Mutating an antibody Fv against a DUF1150 family protein

The starting design is an antibody Fv that sits against helix, loop and strand residues of a DUF1150 family protein from Gammaproteobacteria, with its heavy chain (VH) supplying more of the interface than its light chain (VL). All structures and binding outcomes here come from computational prediction, not from measurement.

Target, possibly one domain of the full protein: MHTIEMALNMLRIGHLIECEIVPSDKKAGAYNVVTIAQQGQGGDRYLVTDDAGRVIECSTSYAKSVATRIGFQDAQIKTTS

Starting design: VH: EVQLVESGGGLVQPGKSLKLSCEASGFTFSFYVMHWVRQAPGRGLESVAYISQDGSEKKYADAVKGRFTVSRDNAKNLLFLQMNILKSEDTAMYYCARAKRYSIYWGQGTMVTVSS VL: DIQMTQSPSSLPASLGDRVTINCQASQDIENYLNWYQQKPGKAPKLLIYYADKLADGVPSRFSGSGSGRDSSFTISSLESEDIGSYYCQQYHDTLPTFGPGTKLEIK

Predicted structure:
């Protein structure tokens, strides 16, 4: 798991390539923000947390704003229903 | 098959200019930050320039600031390094590099020799 | 620029030795530090990221520690394949900088 600040730094140094907005397993109707490191190794995915380390559970629109704050471009963001 | 192919190196006199190119293939180029890194003969690695994914942010080593300009063309999968006012201490192998969390993908490099 | 230093610059060692390489930054870089191995004529290979995290597929004999300005890299039991040059690299700034390198030679 990574805070927004850590995800931003990881994206700026090139460790992250994509961001997914996925349904939350824990809260019906809510979404998580997931950052993805690319390569042939599956499972390189990180849940995004707030500054307190709490996993973000939110609407898709808020989740997209978080992804944009991290620095992902629209082409890098996928929303999964 | 990630590939990075540098070109444009050569022998130049001090005070002259040279433009390096790097052609990227095998990955979505616009998703990655890119670097230029150099290694002088018998010396260690030195970061030269950084450019963000969309080209909006650029950083340079102090030794090249004001003389070198990094740029990219995401539509053509090209990374560039414009090197002006070359000095003998700029003599090095220049690498185009894509940094990832678990690896750096490097090209084979292009040699720049600055000598009178 | 954040200046990085390494010690020692050259390290002759015997197989099975515990090897330690030190790295210092000119300012606080928190845990934003990597360690790379470079074989002659090859691109560098990432061994350690975030100061103490082992990269995937890297043998557990490699480790890193430290934060702030001082970091170290250790090989617990040197193997013949470990010959090469080792670099620390800060990535606290968007322009990463490398240490000058440590050349590891096996006697």
């Amino acid at each position: 798991m990574h805070t927004i600040e850590m995800a931003l730094n990881m994206l700026r140094i090139g460790h992250l390539i994509e961001c997914e907005i996925v349904p939350s397993d824990k809260k019906a109707g809510a979404y998580n923000v997931v950052t993805i490191a690319q390569q042939g190794q599956g499972g390189d995915r990180y849940l995004v947390t707030d500054d307190a380390g709490r996993v973000i559970e939110c609407s898709t629109s808020y989740a997209k704003s978080v992804a944009t704050r991290i620095g992902f471009q629209d082409a890098q963001i996928k929303t999964t229903s | 098959e990630v590939q990075l192919v540098e070109s444009g190196g050569g022998l130049v006199q001090p005070g002259k200019s040279l433009k390096l190119s790097c052609e990227a293939s095998g990955f979505t180029f616009s998703f990655y930050v890119m670097h230029w890194v150099r290694q002088a003969p018998g010396r260690g690695l030195e970061s030269v320039a950084y450019i963000s994914q969309d080209g909006s942010e650029k950083k340079y080593a102090d030794a090249v600031k004001g003389r070198f300009t990094v740029s990219r063309d995401n539509a053509k999968n090209l990374l560039f390094l414009q090197m002006n006012i070359l000095k003998s201490e700029d003599t090095a192998m220049y690498y185009c590099a894509r940094a990832k969390r678990y690896s750096i993908y490097w090209g084979q490099g292009t040699m720049v020799t600055v000598s009178s | 620029d954040i200046q990085m230093t390494q010690s020692p610059s050259s390290l002759p060692a015997s197989l099975g030795d515990r090897v330690t390489i030190n790295c210092q930054a000119s300012q606080d870089i928190e845990n934003y530090l990597n360690w790379y191995q470079q074989k002659p004529g090859k691109a560098p290979k990432l061994l350690i990221y975030y100061a103490d995290k082992l990269a995937d597929g890297v043998p557990s004999r490699f480790s890193g520690s430290g934060s702030g300005r001082d970091s170290s890299f250790t090989i617990s039991s040197l193997e013949s394949e470990d010959i090469g040059s080792y670099y620390c690299q800060q990535y606290h700034d968007t322009l990463p900088t490398f240490g000058p390198g440590t050349k590891l030679e096996i006697k």

Numbering is sequential along each chain. Antibody residues carry the label VH or VL, and unlabelled residues belong to the target.

In CDR-H1, VH F31 packs against E18, A75 and Q76, VH Y32 meets I17 and Q38, and VH V33 rests on G14. In CDR-H2, VH Y50 and VH Q53 hydrogen-bond to the helical backbone at R12 and L11 respectively, while VH E57 forms a salt bridge with R12. CDR-H3 reaches H15, Q39, D44 and Y46, and CDR-L3 lies against R12, I13 and H15. Each round mutates the parent sequence, meaning the best design so far, and is judged against it.

Round 1. VH K100E in CDR-H3 is combined with VL H92Y in CDR-L3, and predicted affinity rises sharply. The lysine packs against Q39, whereas the glutamate only grazes G14, H15 and Q38. The tyrosine brushes I13, where the histidine has no lasting contact, and VH F31 gains packing on I17. The charge reversal may help the loops settle, but these light contacts hardly explain so large a gain, and neither mutation can be credited alone. Both enter the parent sequence.

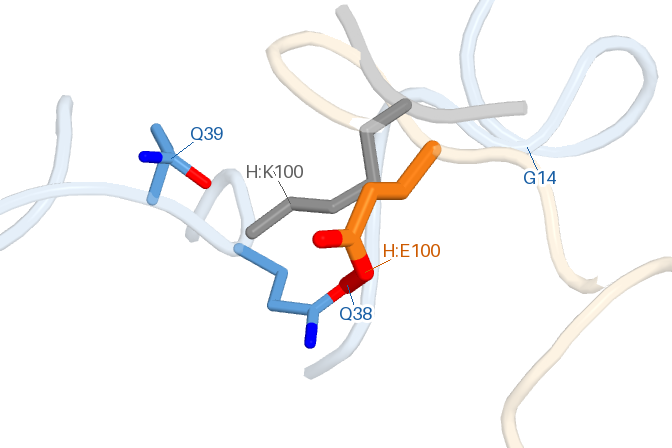
VH K100E near target G14, Q38 and Q39, with the old side chain gray, the new one orange and target residues blue. The close-ups each come from a single predicted structure, whose polar contacts are dashed; only those that persist from model to model count as bonds in the text.

Round 2. VH A99I, in CDR-H3, is predicted to be severely damaging. The alanine just touches G14, and the larger isoleucine makes no steady target contact. VH K59 moves away from the like-charged R12, but that should be no penalty in itself. A bulky, branched side chain may distort the base of the loop. The alanine stays.

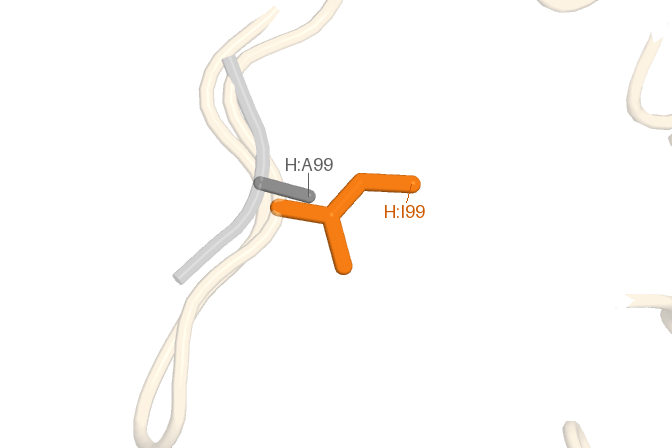
VH A99I, with no target residue close enough to be drawn.

Round 3. With VH R98F, at the start of CDR-H3, predicted binding is greatly reduced. The arginine has no stable contact with the target, yet the variant cannot be placed with confidence, so contacts offer no explanation. Arginine here often supports the shape of CDR-H3, a role phenylalanine may be unable to fill. The mutation is dropped.

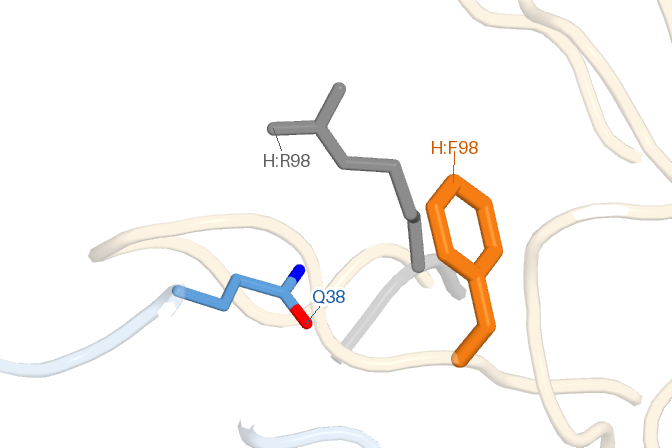
VH R98F beside target Q38.

Round 4. The CDR-H1 variant VH F31Q is predicted to bind far more weakly. The phenyl ring spans I17 and E18 on a strand and A75 and Q76 on a helix. No reliable pose emerges with glutamine, so its contacts are unknown, but a flexible polar side chain is plausibly a poor replacement for that broad, flat surface. Phenylalanine is retained.

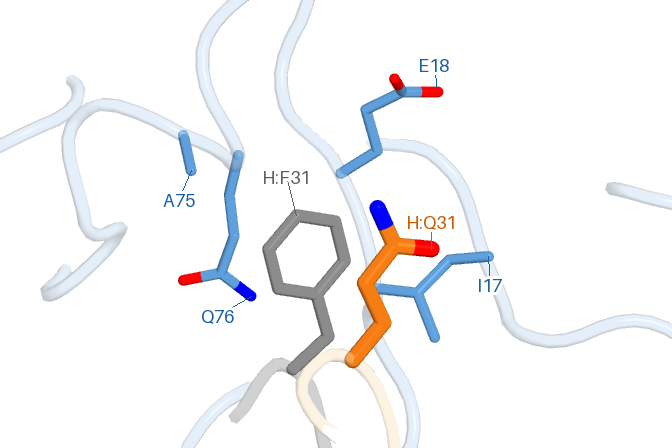
VH F31Q with target I17, E18, A75 and Q76.

Round 5. VL Y91H, in CDR-L3, is predicted to be advantageous. Like the tyrosine, the histidine packs on H15 and holds it through a backbone hydrogen bond, and it adds a hydrogen bond to the backbone of I13. The smaller ring probably brings a nitrogen within reach of the target's main chain without sacrificing packing. It joins the parent sequence.

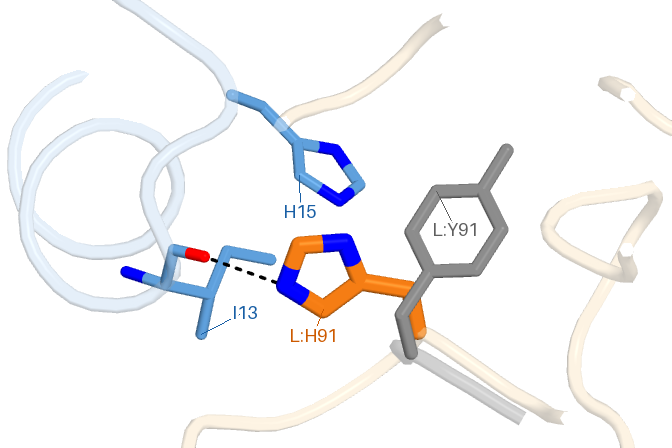
VL Y91H with target I13 and H15.

Round 6. When VH Y50E in CDR-H2 is paired with VL D93E in CDR-L3, predicted affinity falls steeply. In the parent sequence, the tyrosine hydrogen-bonds to the backbone of R12 and the aspartate skims I13. The variant's placement is too uncertain to interpret. Glutamate might seem a good partner for R12, but it is shorter than tyrosine and may not reach the same backbone group. The pairing leaves the cause unresolved, and neither mutation is kept.

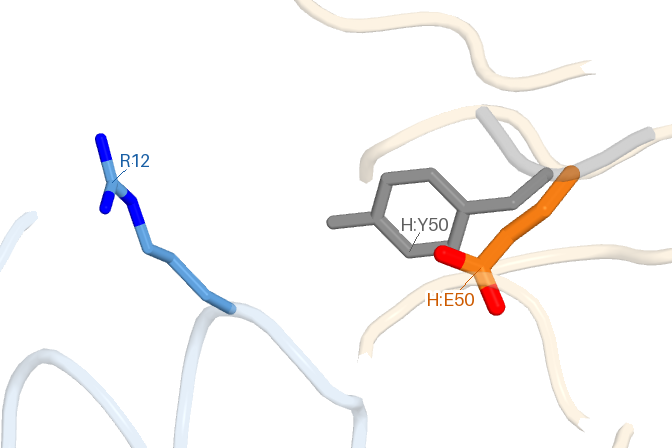
VH Y50E beside target R12.

Round 7. VH R101D in CDR-H3, together with VL T94V in CDR-L3, is predicted to be highly damaging. The arginine packs on H15 and hydrogen-bonds to Y46; the aspartate packs on H15 and A37 but loses that bond. The valine packs on R12 and I13 just as the threonine does. VL Y50 gains a hydrogen bond to H15, while those from VH Y32 to Q39 and from VL H91 to I13 disappear. A short acid near the acidic D44 is the likelier culprit, although it is not tested alone. Both mutations are discarded.

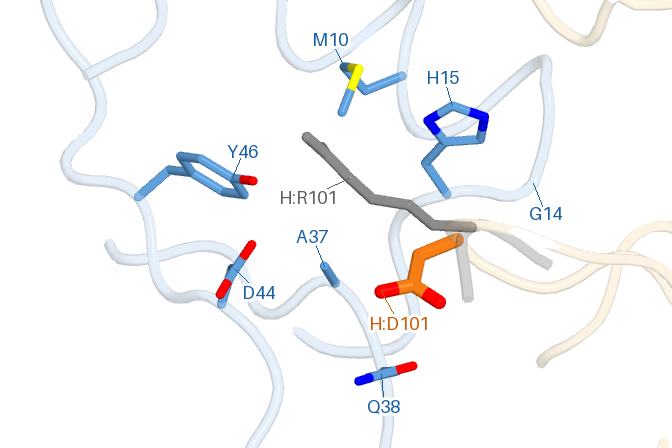
VH R101D among target M10, G14, H15, A37, Q38, D44 and Y46.

Round 8. For VH F31N in CDR-H1, predicted binding is much reduced. The phenylalanine by now covers I17, E18, Q39, A75 and Q76, of which asparagine keeps only Q76. Hydrogen bonds from VH T28 to Q39 and from the VH S30 backbone to Q73 are also lost, suggesting that the ring helps seat the whole loop. The parent sequence stands.

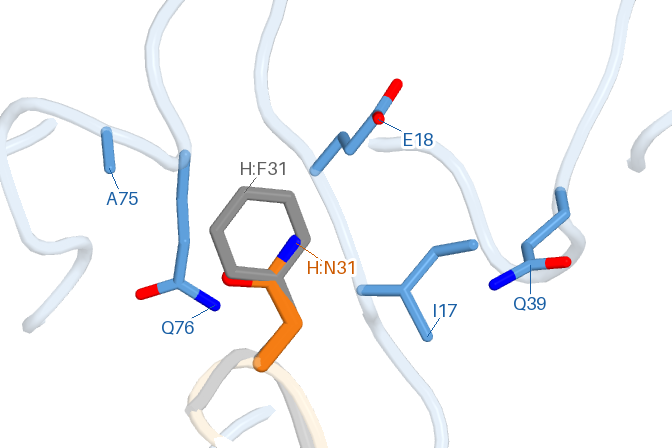
VH F31N with target I17, E18, Q39, A75 and Q76.

Round 9. A variant carrying VH S103G in CDR-H3 and VL E30D in CDR-L1 is predicted to bind more tightly. Neither position has a steady target contact before or after. Nearby, however, VH R101 gains a hydrogen bond to H15 and packing on A37, and VH Y102 gains packing on Q38. Glycine permits backbone angles that serine disfavors and may let CDR-H3 fit more closely, though its share cannot be separated from the aspartate's. Both are carried forward.

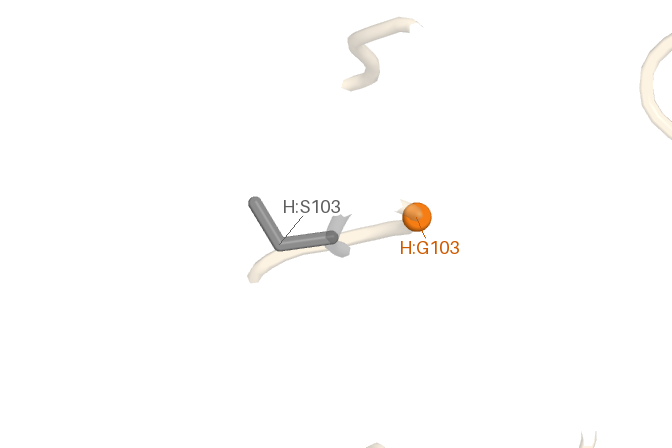
VH S103G, with no target residue near enough to appear.

Round 10. With VH R101K in CDR-H3, predicted binding is improved. Lysine preserves the packing on H15 and A37 and the hydrogen bond to Y46, while exchanging the hydrogen bond to H15 for a salt bridge with D44. Its compact charged tip seems to suit the space between D44 and Y46 better than arginine's broad one. The gain comes despite lost packing of VH E57 on R12 and VL T94 on I13, and lysine is adopted.

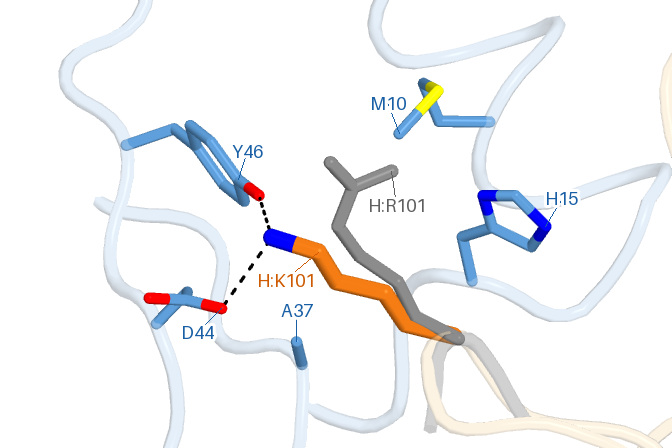
VH R101K among target M10, H15, A37, D44 and Y46.

Round 11. VH F31L, in CDR-H1, lowers predicted affinity substantially. Leucine holds I17 and E18 but gives up Q39, A75 and Q76. The VH S30 bond to Q73 goes too, as do the contacts of VH Y102 with A37 and the D44 backbone. Hydrophobicity alone appears insufficient without the breadth of the ring, and phenylalanine remains.

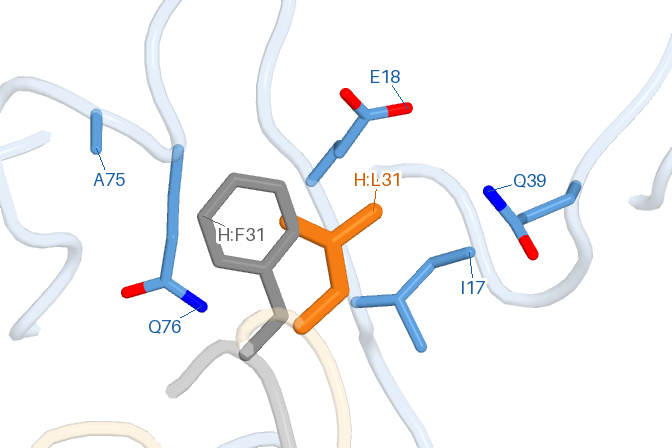
VH F31L with target I17, E18, Q39, A75 and Q76.

Round 12. The combination of VH Y32T in CDR-H1 and VH Y102H in CDR-H3 is predicted to bind much more weakly. VH Y32 packs on I17 and hydrogen-bonds to Q39, whereas threonine has no steady contact. VH Y102 packs on A37 and Q38 and hydrogen-bonds to D44, including its backbone; histidine replaces all this with a hydrogen bond to Q38. VH F31 also loses Q39. Both replacements probably lack the necessary reach, but their effects are not separated. The tyrosines stay.

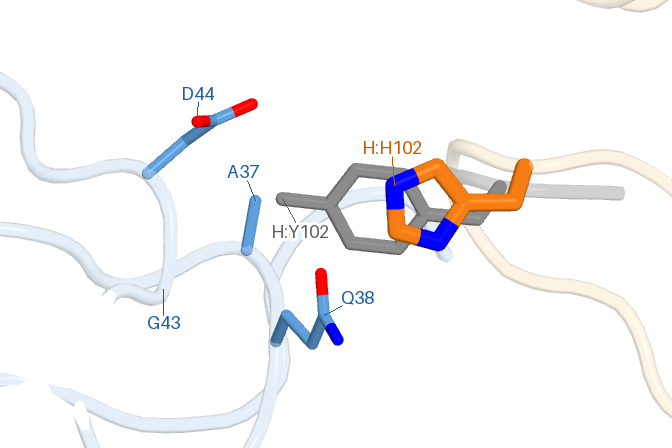
VH Y102H with target A37, Q38, G43 and D44.

Round 13. VH K101N, in CDR-H3, is predicted to be very damaging. Asparagine still packs on H15 and A37, but the salt bridge to D44 and the hydrogen bond to Y46 vanish. VH F31 also loses I17 and Q39, and VH Y102 loses A37. Consistent with the arginine and aspartate results, this position appears to need length and positive charge. Lysine is kept.

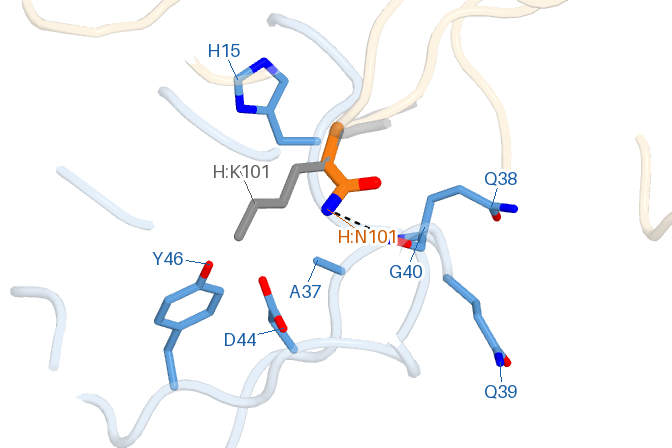
VH K101N among target H15, A37, Q38, Q39, G40, D44 and Y46.

Round 14. Predicted affinity falls markedly with VH F31M in CDR-H1. Methionine reaches I17, Q39 and Q76 but misses E18 and A75. The VH S30 bond to Q73 is lost again, and new packing of VH Y102 on D44 does not compensate. Like leucine, methionine covers only part of the patch, which points to a need for the ring's shape. It is not adopted.

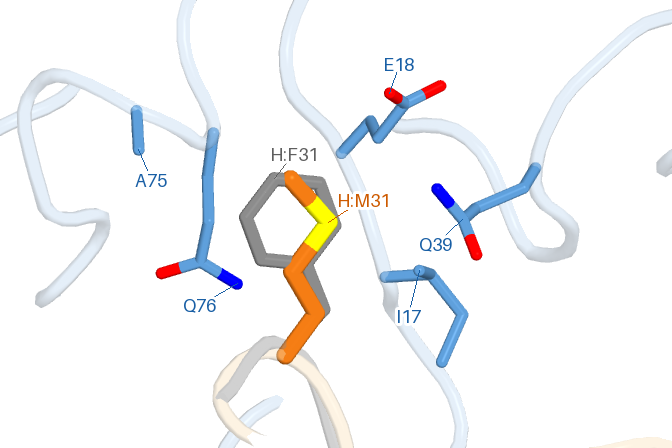
VH F31M with target I17, E18, Q39, A75 and Q76.

Round 15. VH A99S in CDR-H3 and VL Y50V in CDR-L2 are together predicted to be tolerated, with binding about unchanged. Serine grazes I13 and G14 as alanine does, in keeping with a preference for small residues here. Valine loses the tyrosine's packing and hydrogen bond to H15. Those contacts may therefore matter little, unless the serine offsets their loss. With no clear gain, the parent sequence is left as it is.

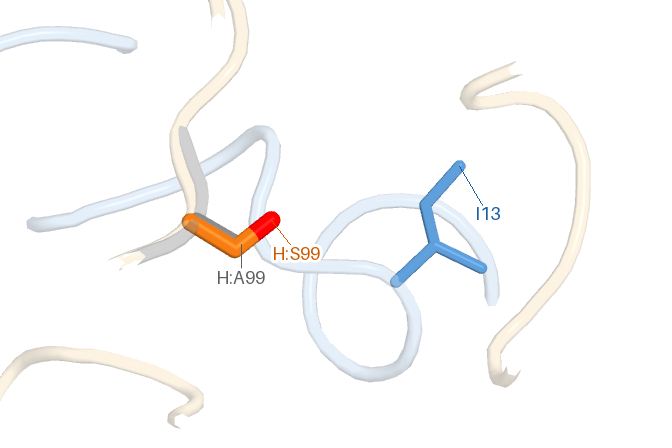
VH A99S beside target I13.

Round 16. VH Y32L, in CDR-H1, leaves predicted binding greatly reduced. Leucine maintains the packing on I17 but has no hydroxyl to hydrogen-bond with Q39. Threonine also fails to make that bond, and this single mutation strengthens the inference that a polar group at the end of a long ring matters here. Tyrosine is retained.

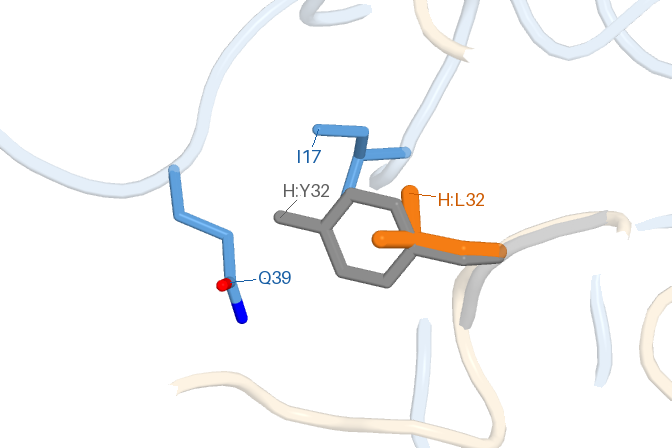
VH Y32L with target I17 and Q39.

Round 17. VH F31N in CDR-H1, combined with VH K101P in CDR-H3, is predicted to bind far more weakly. The model finds no trustworthy arrangement for the complex. The pair removes both the ring that spans strand and helix and the charged group that engages D44 and Y46, and proline may also strain the loop. Since the asparagine alone is predicted to be very damaging, the proline's share is unknown. Neither is kept.

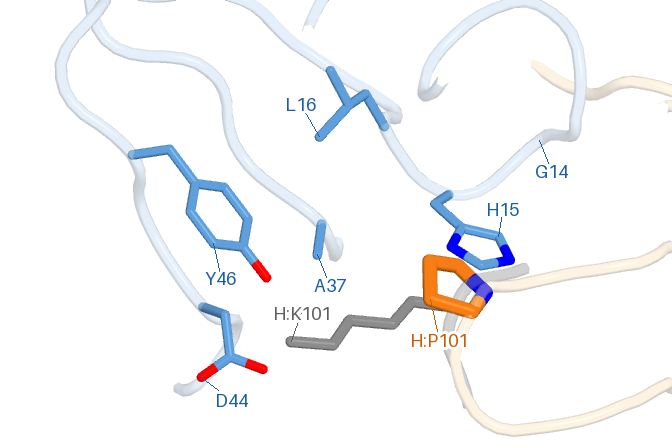
VH K101P, with the variant laid onto the parent sequence's pose, near target G14, H15, L16, A37, D44 and Y46.

The best design overall emerges from round 10 and carries VH K100E, VH R101K, VH S103G, VL E30D, VL Y91H and VL H92Y. Its interface is modelled with confidence, and it is predicted to bind far more tightly than the starting design.

Final design: VH: EVQLVESGGGLVQPGKSLKLSCEASGFTFSFYVMHWVRQAPGRGLESVAYISQDGSEKKYADAVKGRFTVSRDNAKNLLFLQMNILKSEDTAMYYCARAEKYGIYWGQGTMVTVSS VL: DIQMTQSPSSLPASLGDRVTINCQASQDIDNYLNWYQQKPGKAPKLLIYYADKLADGVPSRFSGSGSGRDSSFTISSLESEDIGSYYCQQHYDTLPTFGPGTKLEIK

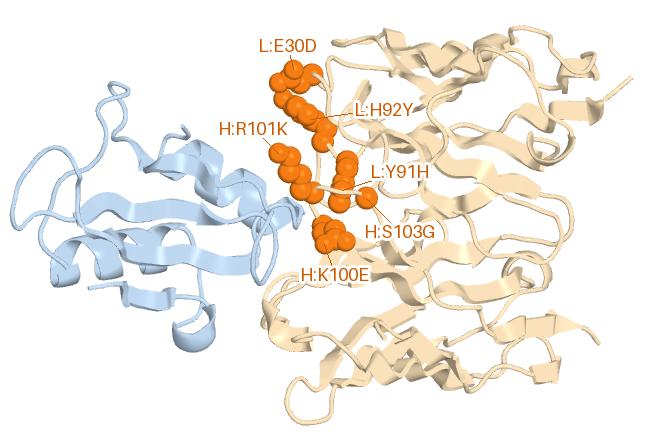
The final complex, with the target pale blue, the antibody pale orange and side chains that differ from the start shown as orange spheres.

For this target, the predictions favor a broad aromatic ring at VH 31, spanning I17, E18, Q39, A75 and Q76, with tyrosine beside it at VH 32 to hydrogen-bond to Q39. At VH 101 they favor a long, positively charged side chain, preferably lysine, that engages D44 and Y46. Histidine at VL 91 suits H15 and the I13 backbone. Tyrosines at VH 50 and VH 102, facing R12 and D44 respectively, appear worth keeping, though each is mutated only in a pair. The salt bridge from VH E57 to R12 is present in both the starting and final designs but is untested.

The predictions also favor a small residue at VH 99 and arginine at VH 98, while glutamate at VH 100 and glycine at VH 103 are supported only alongside their VL partner mutations. They argue against aliphatic or amide replacements for VH F31, loss of the tyrosine at VH 32, short neutral or acidic residues at VH 101, and bulky hydrophobic substitutions at the base of CDR-H3.